# Mutating a nanobody against a tautomerase-like protein

The starting design is a 119-residue nanobody that sets all three CDR loops against its target, a tautomerase cis-CaaD-like domain-containing protein from Pseudomonadota. Every structure and binding effect here is computed, not measured.

Target sequence: MLQITKFEMHSGADRNTFGNAAYAVCKTAKSSPGVNDAKYYWVNPNLIAFIVDAEPGSWGSGAQPTSEAMKALFDLSDISTQVANETWMGAREGTDNFNLAK

Starting binder: QGQLVESGGGLVQPGGSLRLSCADAGSTFSFYAMAWYRQAPGKERELVARIDFDGETRYADFVKGRFTISRDNAKSTLYLQMNSLKPEDTAMYYCARIDIRGFSLHKYWGQGTRVTVSA

The two are predicted to dock like this:
């Protein structure tokens, strides 16, 4: 399952601090139970997109973050605002959940 | 999730102390980060202090050293010890329960308790 989300940096925030916050979120997310991978990408100088590949019921839907992930998420949210969020099912998961393989 | 109930506000002289309490009736208190925010008349609500579920704390620059946030998970209660109070600390103080699920951050607010610091 992929979670795709975007964060827009606050006006007047430091871009290096924003990039470092995004790095910390990905690093701590990858260490979290059920997270297979986490990456971020610059969409433009003020907008970062995150892609987190995680098992259902882990990141983004059911699991409490670790202390390290929580700190990283607070640091991110102090200087940016979430502006988009999507969750995509894996192909096999979607086939099973949508009853498509009957 | 239970309601948040703040108490302990009141009128105090400059240099005085108050202890704010916030009772969380919910059974999962220990799973949340908790915070105190304040809002003075004509100003935006601002963070005073935050404590995560493992006890790590963060303070706004204006209150560090005078206020101490703490939590008692057995009693599902959040505290703010406020010492050396100043007139500029006059505000409505709000307890917040913070639910973080991946990138989703939700704040659940109490009704607030009023703190007035005046001579």
């Amino acid at each position: 399952m992929l979670q795709i989300t975007k964060f827009e940096m606050h006006s007047g925030a430091d871009r290096n601090t924003f990039g470092n916050a995004a790095y910390a979120v990905c690093k701590t997310a990858k260490s979290s139970p059920g997270v297979n991978d986490a990456k971020y990408y610059w969409v433009n100088p003020n907008l970062i997109a995150f892609i987190v590949d995680a098992e259902p019921g882990s990141w983004g839907s059911g699991a409490q973050p670790t202390s390290e992930a929580m700190k990283a998420l607070f640091d991110l949210s102090d200087i940016s605002t979430q502006v988009a969020n999507e969750t995509w099912m894996g192909a096999r998961e979607g086939t099973d959940n949508f009853n498509l393989a009957k | 999730q239970g309601q948040l109930v703040e108490s302990g506000g009141g009128l105090v002289q400059p240099g005085g102390s108050l202890r704010l309490s916030c009772a969380d009736a919910g059974s999962t208190f220990s799973f949340y980060a908790m915070a105190w925010y304040r809002q003075a008349p004509g100003k935006e609500r601002e963070l005073v202090a935050r404590i995560d579920f493992d006890g790590e704390t963060r303070y706004a620059d204006f209150v560090k050293g005078r206020f101490t946030i703490s939590r008692d998970n057995a009693k599902s209660t959040l505290y703010l010890q406020m010492n050396s109070l100043k007139p500029e600390d006059t505000a409505m103080y709000y307890c917040a329960r913070i639910d973080i699920r991946g990138f989703s951050l939700h704040k659940y607010w109490g009704q607030g308790t009023r703190v007035t610091v005046s001579a």

Numbering is sequential along each chain, not by an antibody scheme. Binder Ala33, Ile98 and Ile100 gather around target Phe74 on a helix, while binder Phe103 occupies a largely hydrophobic pocket. Mutations are always in the binder, and the residues they contact are the target's.

## F31I and E56D

Q: Phe31 hydrogen-bonds through its backbone to target Gln64, and Glu56 grazes Lys71. Does the F31I/E56D variant gain or lose predicted affinity?

A: Neither, so the starting design remains the parent sequence. Both contacts persist, though binder Phe53 leaves target Gln64. A backbone bond probably needs no particular side chain.

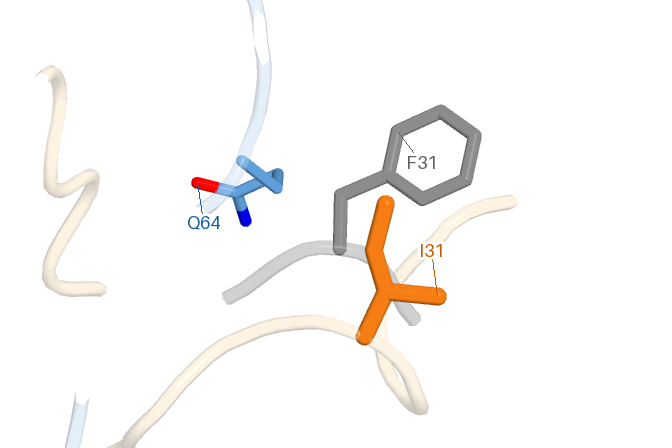
F31I beside target Gln64, with the old side chain gray, the new one orange and target residues blue. Each close-up shows one of several predicted models, with close polar atoms joined by dashes; the text follows the consensus of the predictions, so the two can differ.

## R50K and R101K

Q: Arg50 rests on target Phe74 and pairs with Asp78, while Arg101 skims Gly60 to Gly62. Weaker or stronger: the binder with R50K and R101K?

A: Weaker, by prediction, with no reliable pose. Lysine may not replace arginine's flat, charged tip at position 50, but neither mutation is isolated.

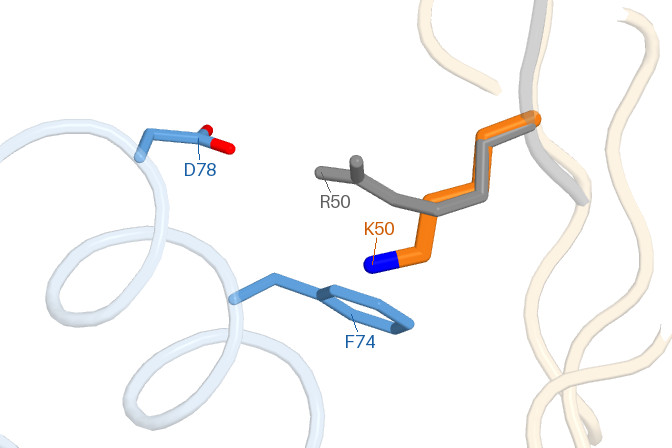
R50K, laid onto the parent's pose, with target Phe74 and Asp78.

## R58F and F103H

Q: Arg58 pairs with target Asp75 and Asp78, and Phe103 sits among Phe7, Val25, Trp59 and Leu73. Would you expect R58F with F103H to keep, gain or lose binding?

A: It is expected to lose binding, and its placement is uncertain. Removing a charge and making the pocket residue polar could both hurt.

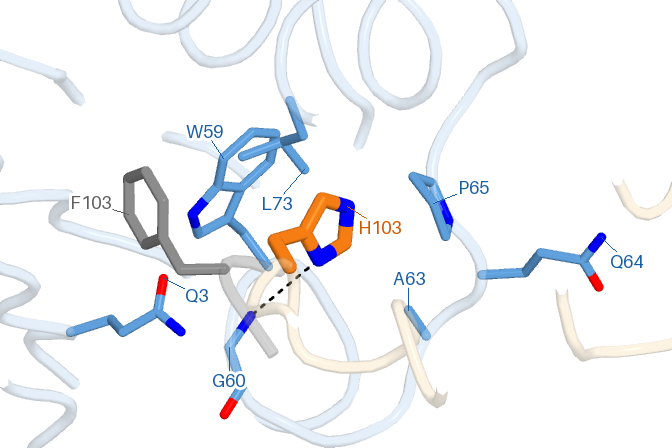
F103H with target residues including Gln3, Trp59 and Leu73.

## R58K

Q: Arg58 forms salt bridges with target Asp75 and Asp78. Does R58K gain or lose affinity?

A: Neither; predicted affinity is about unchanged, and the parent stays. Lys58 pairs with target Asp78 alone, which apparently suffices.

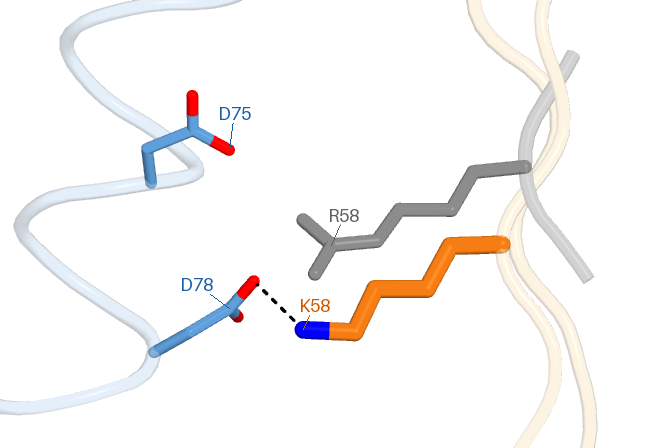
R58K with target Asp75 and Asp78.

## G102L

Q: Gly102 brushes target Trp59, Gly60 and Leu73. Is the binder weaker or stronger with G102L?

A: Weaker in the model, without a dependable pose. Leucine may crowd the pocket entrance or restrict a turn that needs glycine.

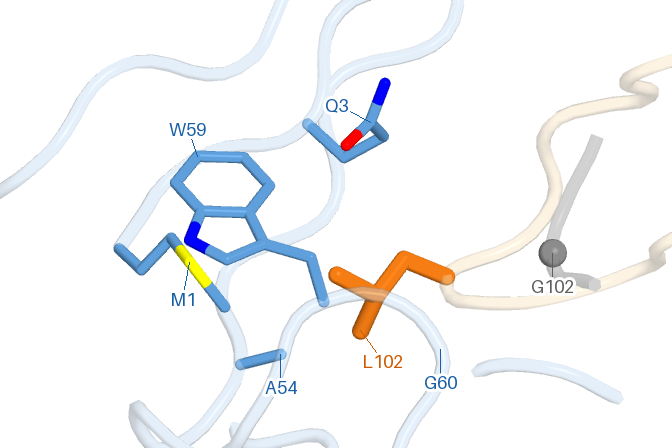
G102L with target residues including Gln3, Trp59 and Gly60.

## F103L and S104N

Q: Phe103 fills the pocket, and Ser104 just reaches target Asn85. Should F103L with S104N keep, gain or lose binding?

A: It is predicted to gain, and becomes the parent sequence. Leu103 retains most pocket contacts and adds a backbone hydrogen bond to target Gln3. Asn104 bonds to target Gln3, Gln82 and Asn85. This polar network may explain the gain, though the mutations share the credit.

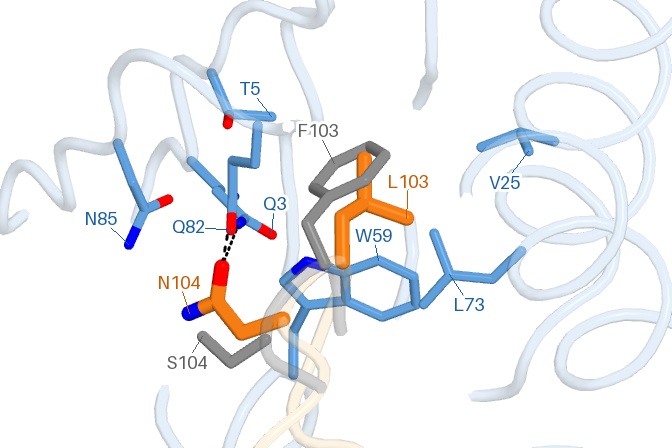
F103L and S104N with target residues including Gln3, Gln82 and Asn85.

## L103W

Q: Leu103 bonds to target Gln3 and touches Val25, Phe50 and Trp59, among others. Does L103W gain or lose affinity?

A: It gains predicted affinity and is carried forward. Trp103 reaches target Ala29, Val35, Pro65 and Ala69 and hydrogen-bonds to the Ala63 backbone. The pose shifts, pairing binder Arg50 with target Asp75. The larger ring plausibly fills the pocket better.

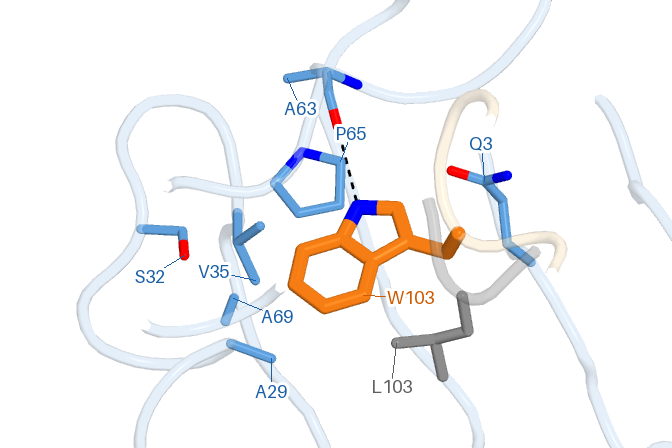
L103W with target residues including Ala29, Val35 and Ala63.

## Y32W and D52W

Q: Tyr32 grazes target Phe74, while Asp52 touches it and pairs with Lys71. Weaker or stronger: the binder with Y32W and D52W?

A: Far weaker, as computed. Trp32 meets target Gln64 and Met70, and Trp52 meets Met70, Lys71 and Phe74. The salt bridge is gone, as is binder Arg50's bond to the target Phe74 backbone. Added bulk probably cannot repay those losses.

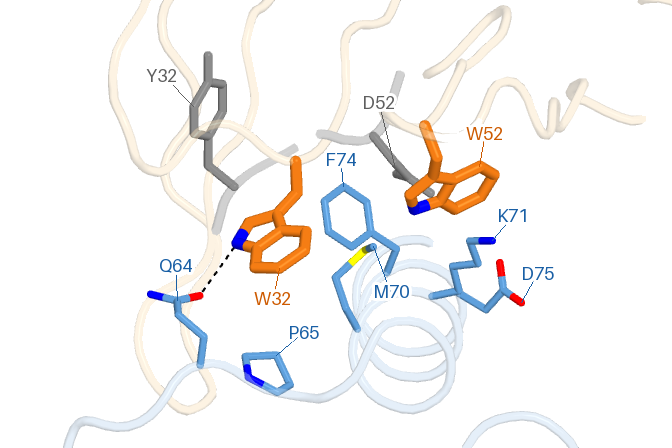
Y32W and D52W with target residues including Gln64, Met70, Lys71 and Phe74.

## E56D

Q: Glu56 now forms a salt bridge with target Lys71. Is E56D expected to keep, gain or lose binding?

A: It is expected to keep it, and the parent stands. Asp56 makes the same bridge, suggesting that charge matters more than length.

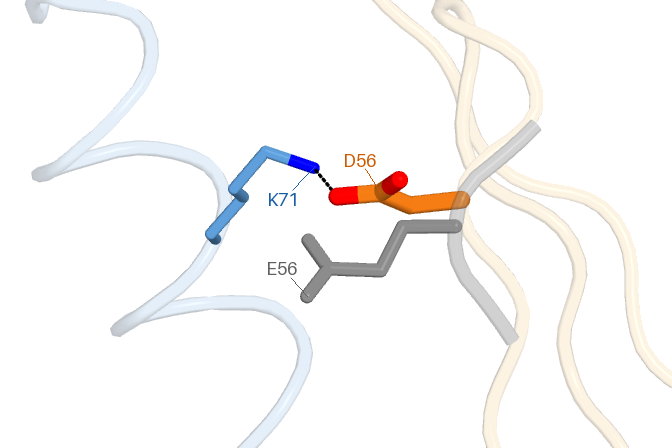
E56D with target Lys71.

## D54K and I100T

Q: Asp54 pairs with target Lys71, and Ile100 lies against Met70, Leu73 and Phe74. Does D54K with I100T gain or lose affinity?

A: It loses predicted affinity. In a shifted pose, Lys54 touches target Ser67, while Thr100 bonds to Gln64 and leaves Leu73. Charge reversal near target Lys71 and reduced hydrophobic cover may both contribute.

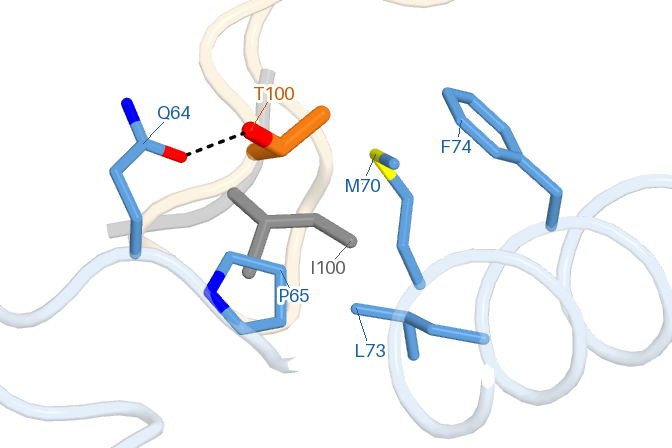
I100T with target Gln64, Pro65, Met70, Leu73 and Phe74.

## R58K and L105V

Q: Arg58 bridges target Asp75 and Asp78. Leu105 touches target Leu73 and Ser77, its backbone bonding to Gln82. Are R58K and L105V together weaker or stronger?

A: Stronger in prediction, giving a new parent sequence. Lys58 holds both bridges, and Val105 keeps the bond while trading target Ser77 for Phe7. Valine's more hydrophobic setting is the likelier cause, since R58K alone was neutral, albeit in an earlier parent.

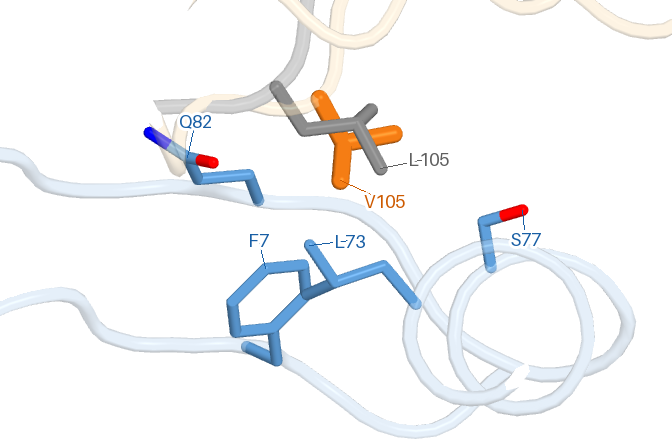
L105V with target Phe7, Leu73, Ser77 and Gln82.

## D52Y and D54E

Q: Asp52 and Asp54 both pair with target Lys71. Would D52Y with D54E keep, gain or lose binding?

A: It is predicted to lose. The pose moves, Tyr52 lies against target Met70, Lys71 and Phe74, and Glu54 finds no lasting partner. Losing two salt bridges probably outweighs the new packing.

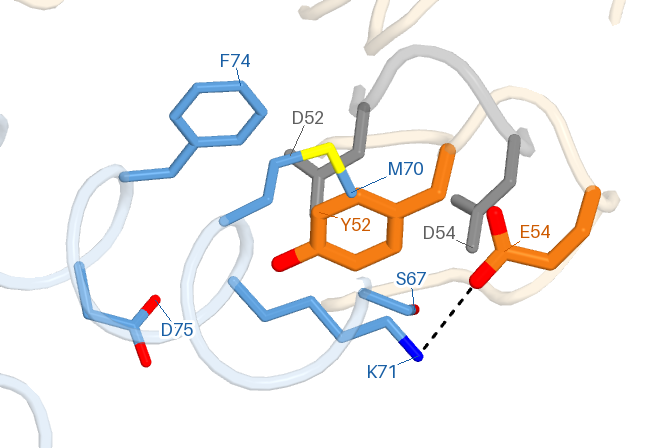
D52Y and D54E with target residues including Met70, Lys71 and Phe74.

## A33S and R101K

Q: Ala33 touches target Phe74, and Arg101 skims Gln64. Does A33S with R101K gain or lose affinity?

A: Neither, in the model, and the parent is retained. Ser33 still meets target Phe74, presumably because it remains small. Lys101 has no stable contact, but arginine had little to lose.

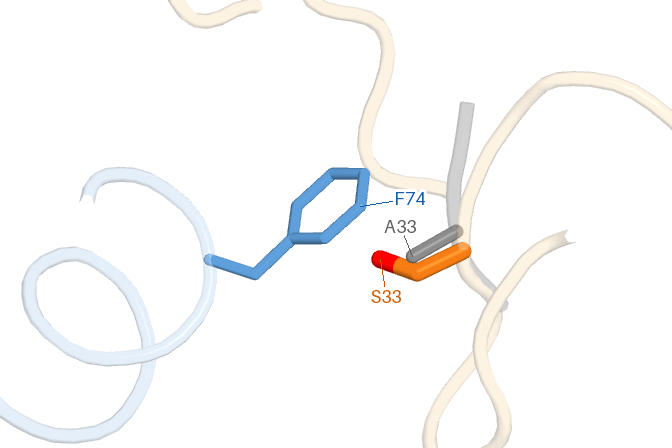
A33S with target Phe74.

## F31Y

Q: Phe31 rests against target Gln64 and Met70. Weaker or stronger: the binder with F31Y?

A: Neither, as predicted, so Phe31 stays. Tyr31 keeps only target Met70, suggesting that packing against Gln64 matters little.

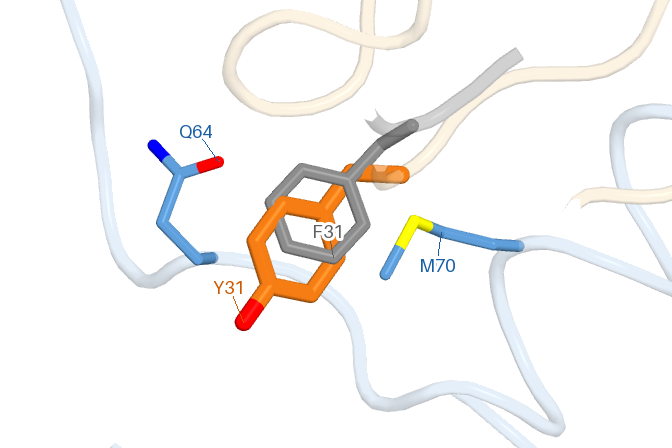
F31Y with target Gln64 and Met70.

## F53Y and I98T

Q: Phe53 covers target Ser67, Met70 and Phe74, and Ile98 also touches Phe74. Should F53Y with I98T keep, gain or lose binding?

A: It is expected to gain, and becomes the parent sequence. Both new residues still touch target Phe74, and Tyr53 keeps Met70. Binder Gly102 gains a backbone bond to target Trp59, while binder Trp103 trades target Pro65 and Ala69 for Gln3 and Thr5. The mutated residues' own contacts do not explain the gain; CDR3 may settle better.

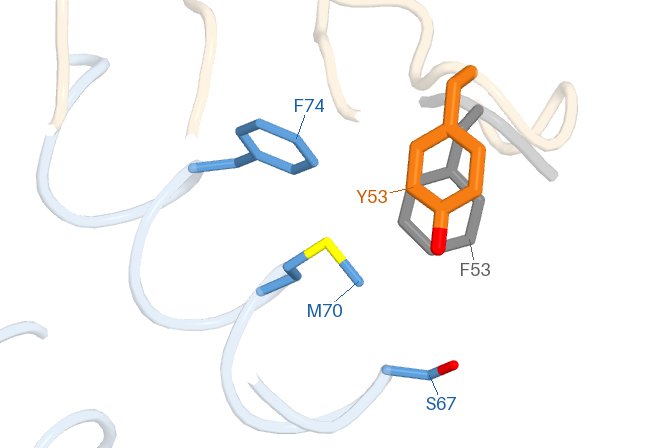
F53Y with target Ser67, Met70 and Phe74.

## F31Y and Y32P

Q: Phe31 touches target Gln64 and Met70, and Tyr32 brushes Phe74. Does F31Y with Y32P gain or lose affinity?

A: It loses predicted affinity heavily. Tyr31 disengages, Pro32 makes only glancing contact, and binder Tyr53 leaves target Met70 and Phe74. Because F31Y alone was tolerated in the previous parent, proline distorting CDR1 is the likelier cause.

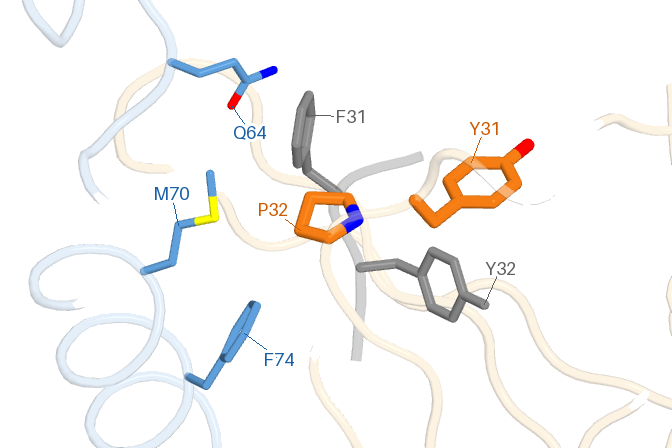
F31Y and Y32P with target Gln64, Met70 and Phe74.

## What this target wants

The best design carries F53Y, R58K, I98T, F103W, S104N and L105V, and is predicted to bind far better than the start.

Final binder: QGQLVESGGGLVQPGGSLRLSCADAGSTFSFYAMAWYRQAPGKERELVARIDYDGETKYADFVKGRFTISRDNAKSTLYLQMNSLKPEDTAMYYCARTDIRGWNVHKYWGQGTRVTVSA

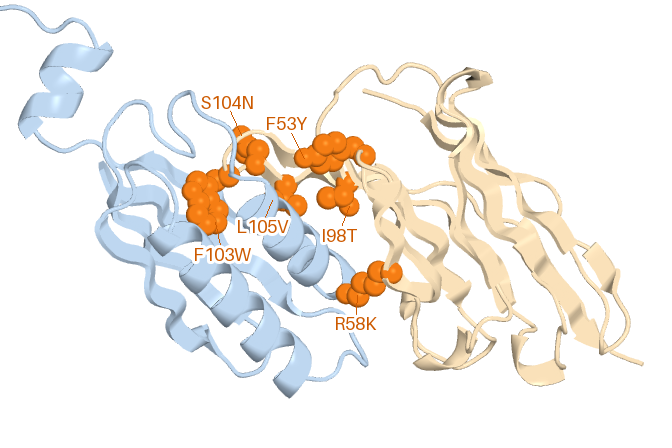
The final complex, with the target pale blue, the binder pale orange and mutated side chains as orange spheres.

The predictions favor a hydrophobic anchor at binder position 103, with tryptophan the best tried, among target Val25, Val52 and Trp59. They favor flanking it with Gly102, Asn104 and Val105. Around target Met70 and Phe74, they favor an aromatic at binder position 53, a small residue at 33 and hydrophobic Ile100.

They also favor matched charges: binder Asp52, Asp54 and an acid at 56 facing target Lys71, and binder Arg50 with lysine or arginine at 58 facing target Asp75 and Asp78.

They disfavor leucine at binder position 102. On evidence from paired mutations only, they also argue against aromatics at 52, proline at 32, lysine at 50 or 54, phenylalanine at 58, threonine at 100 and histidine at 103.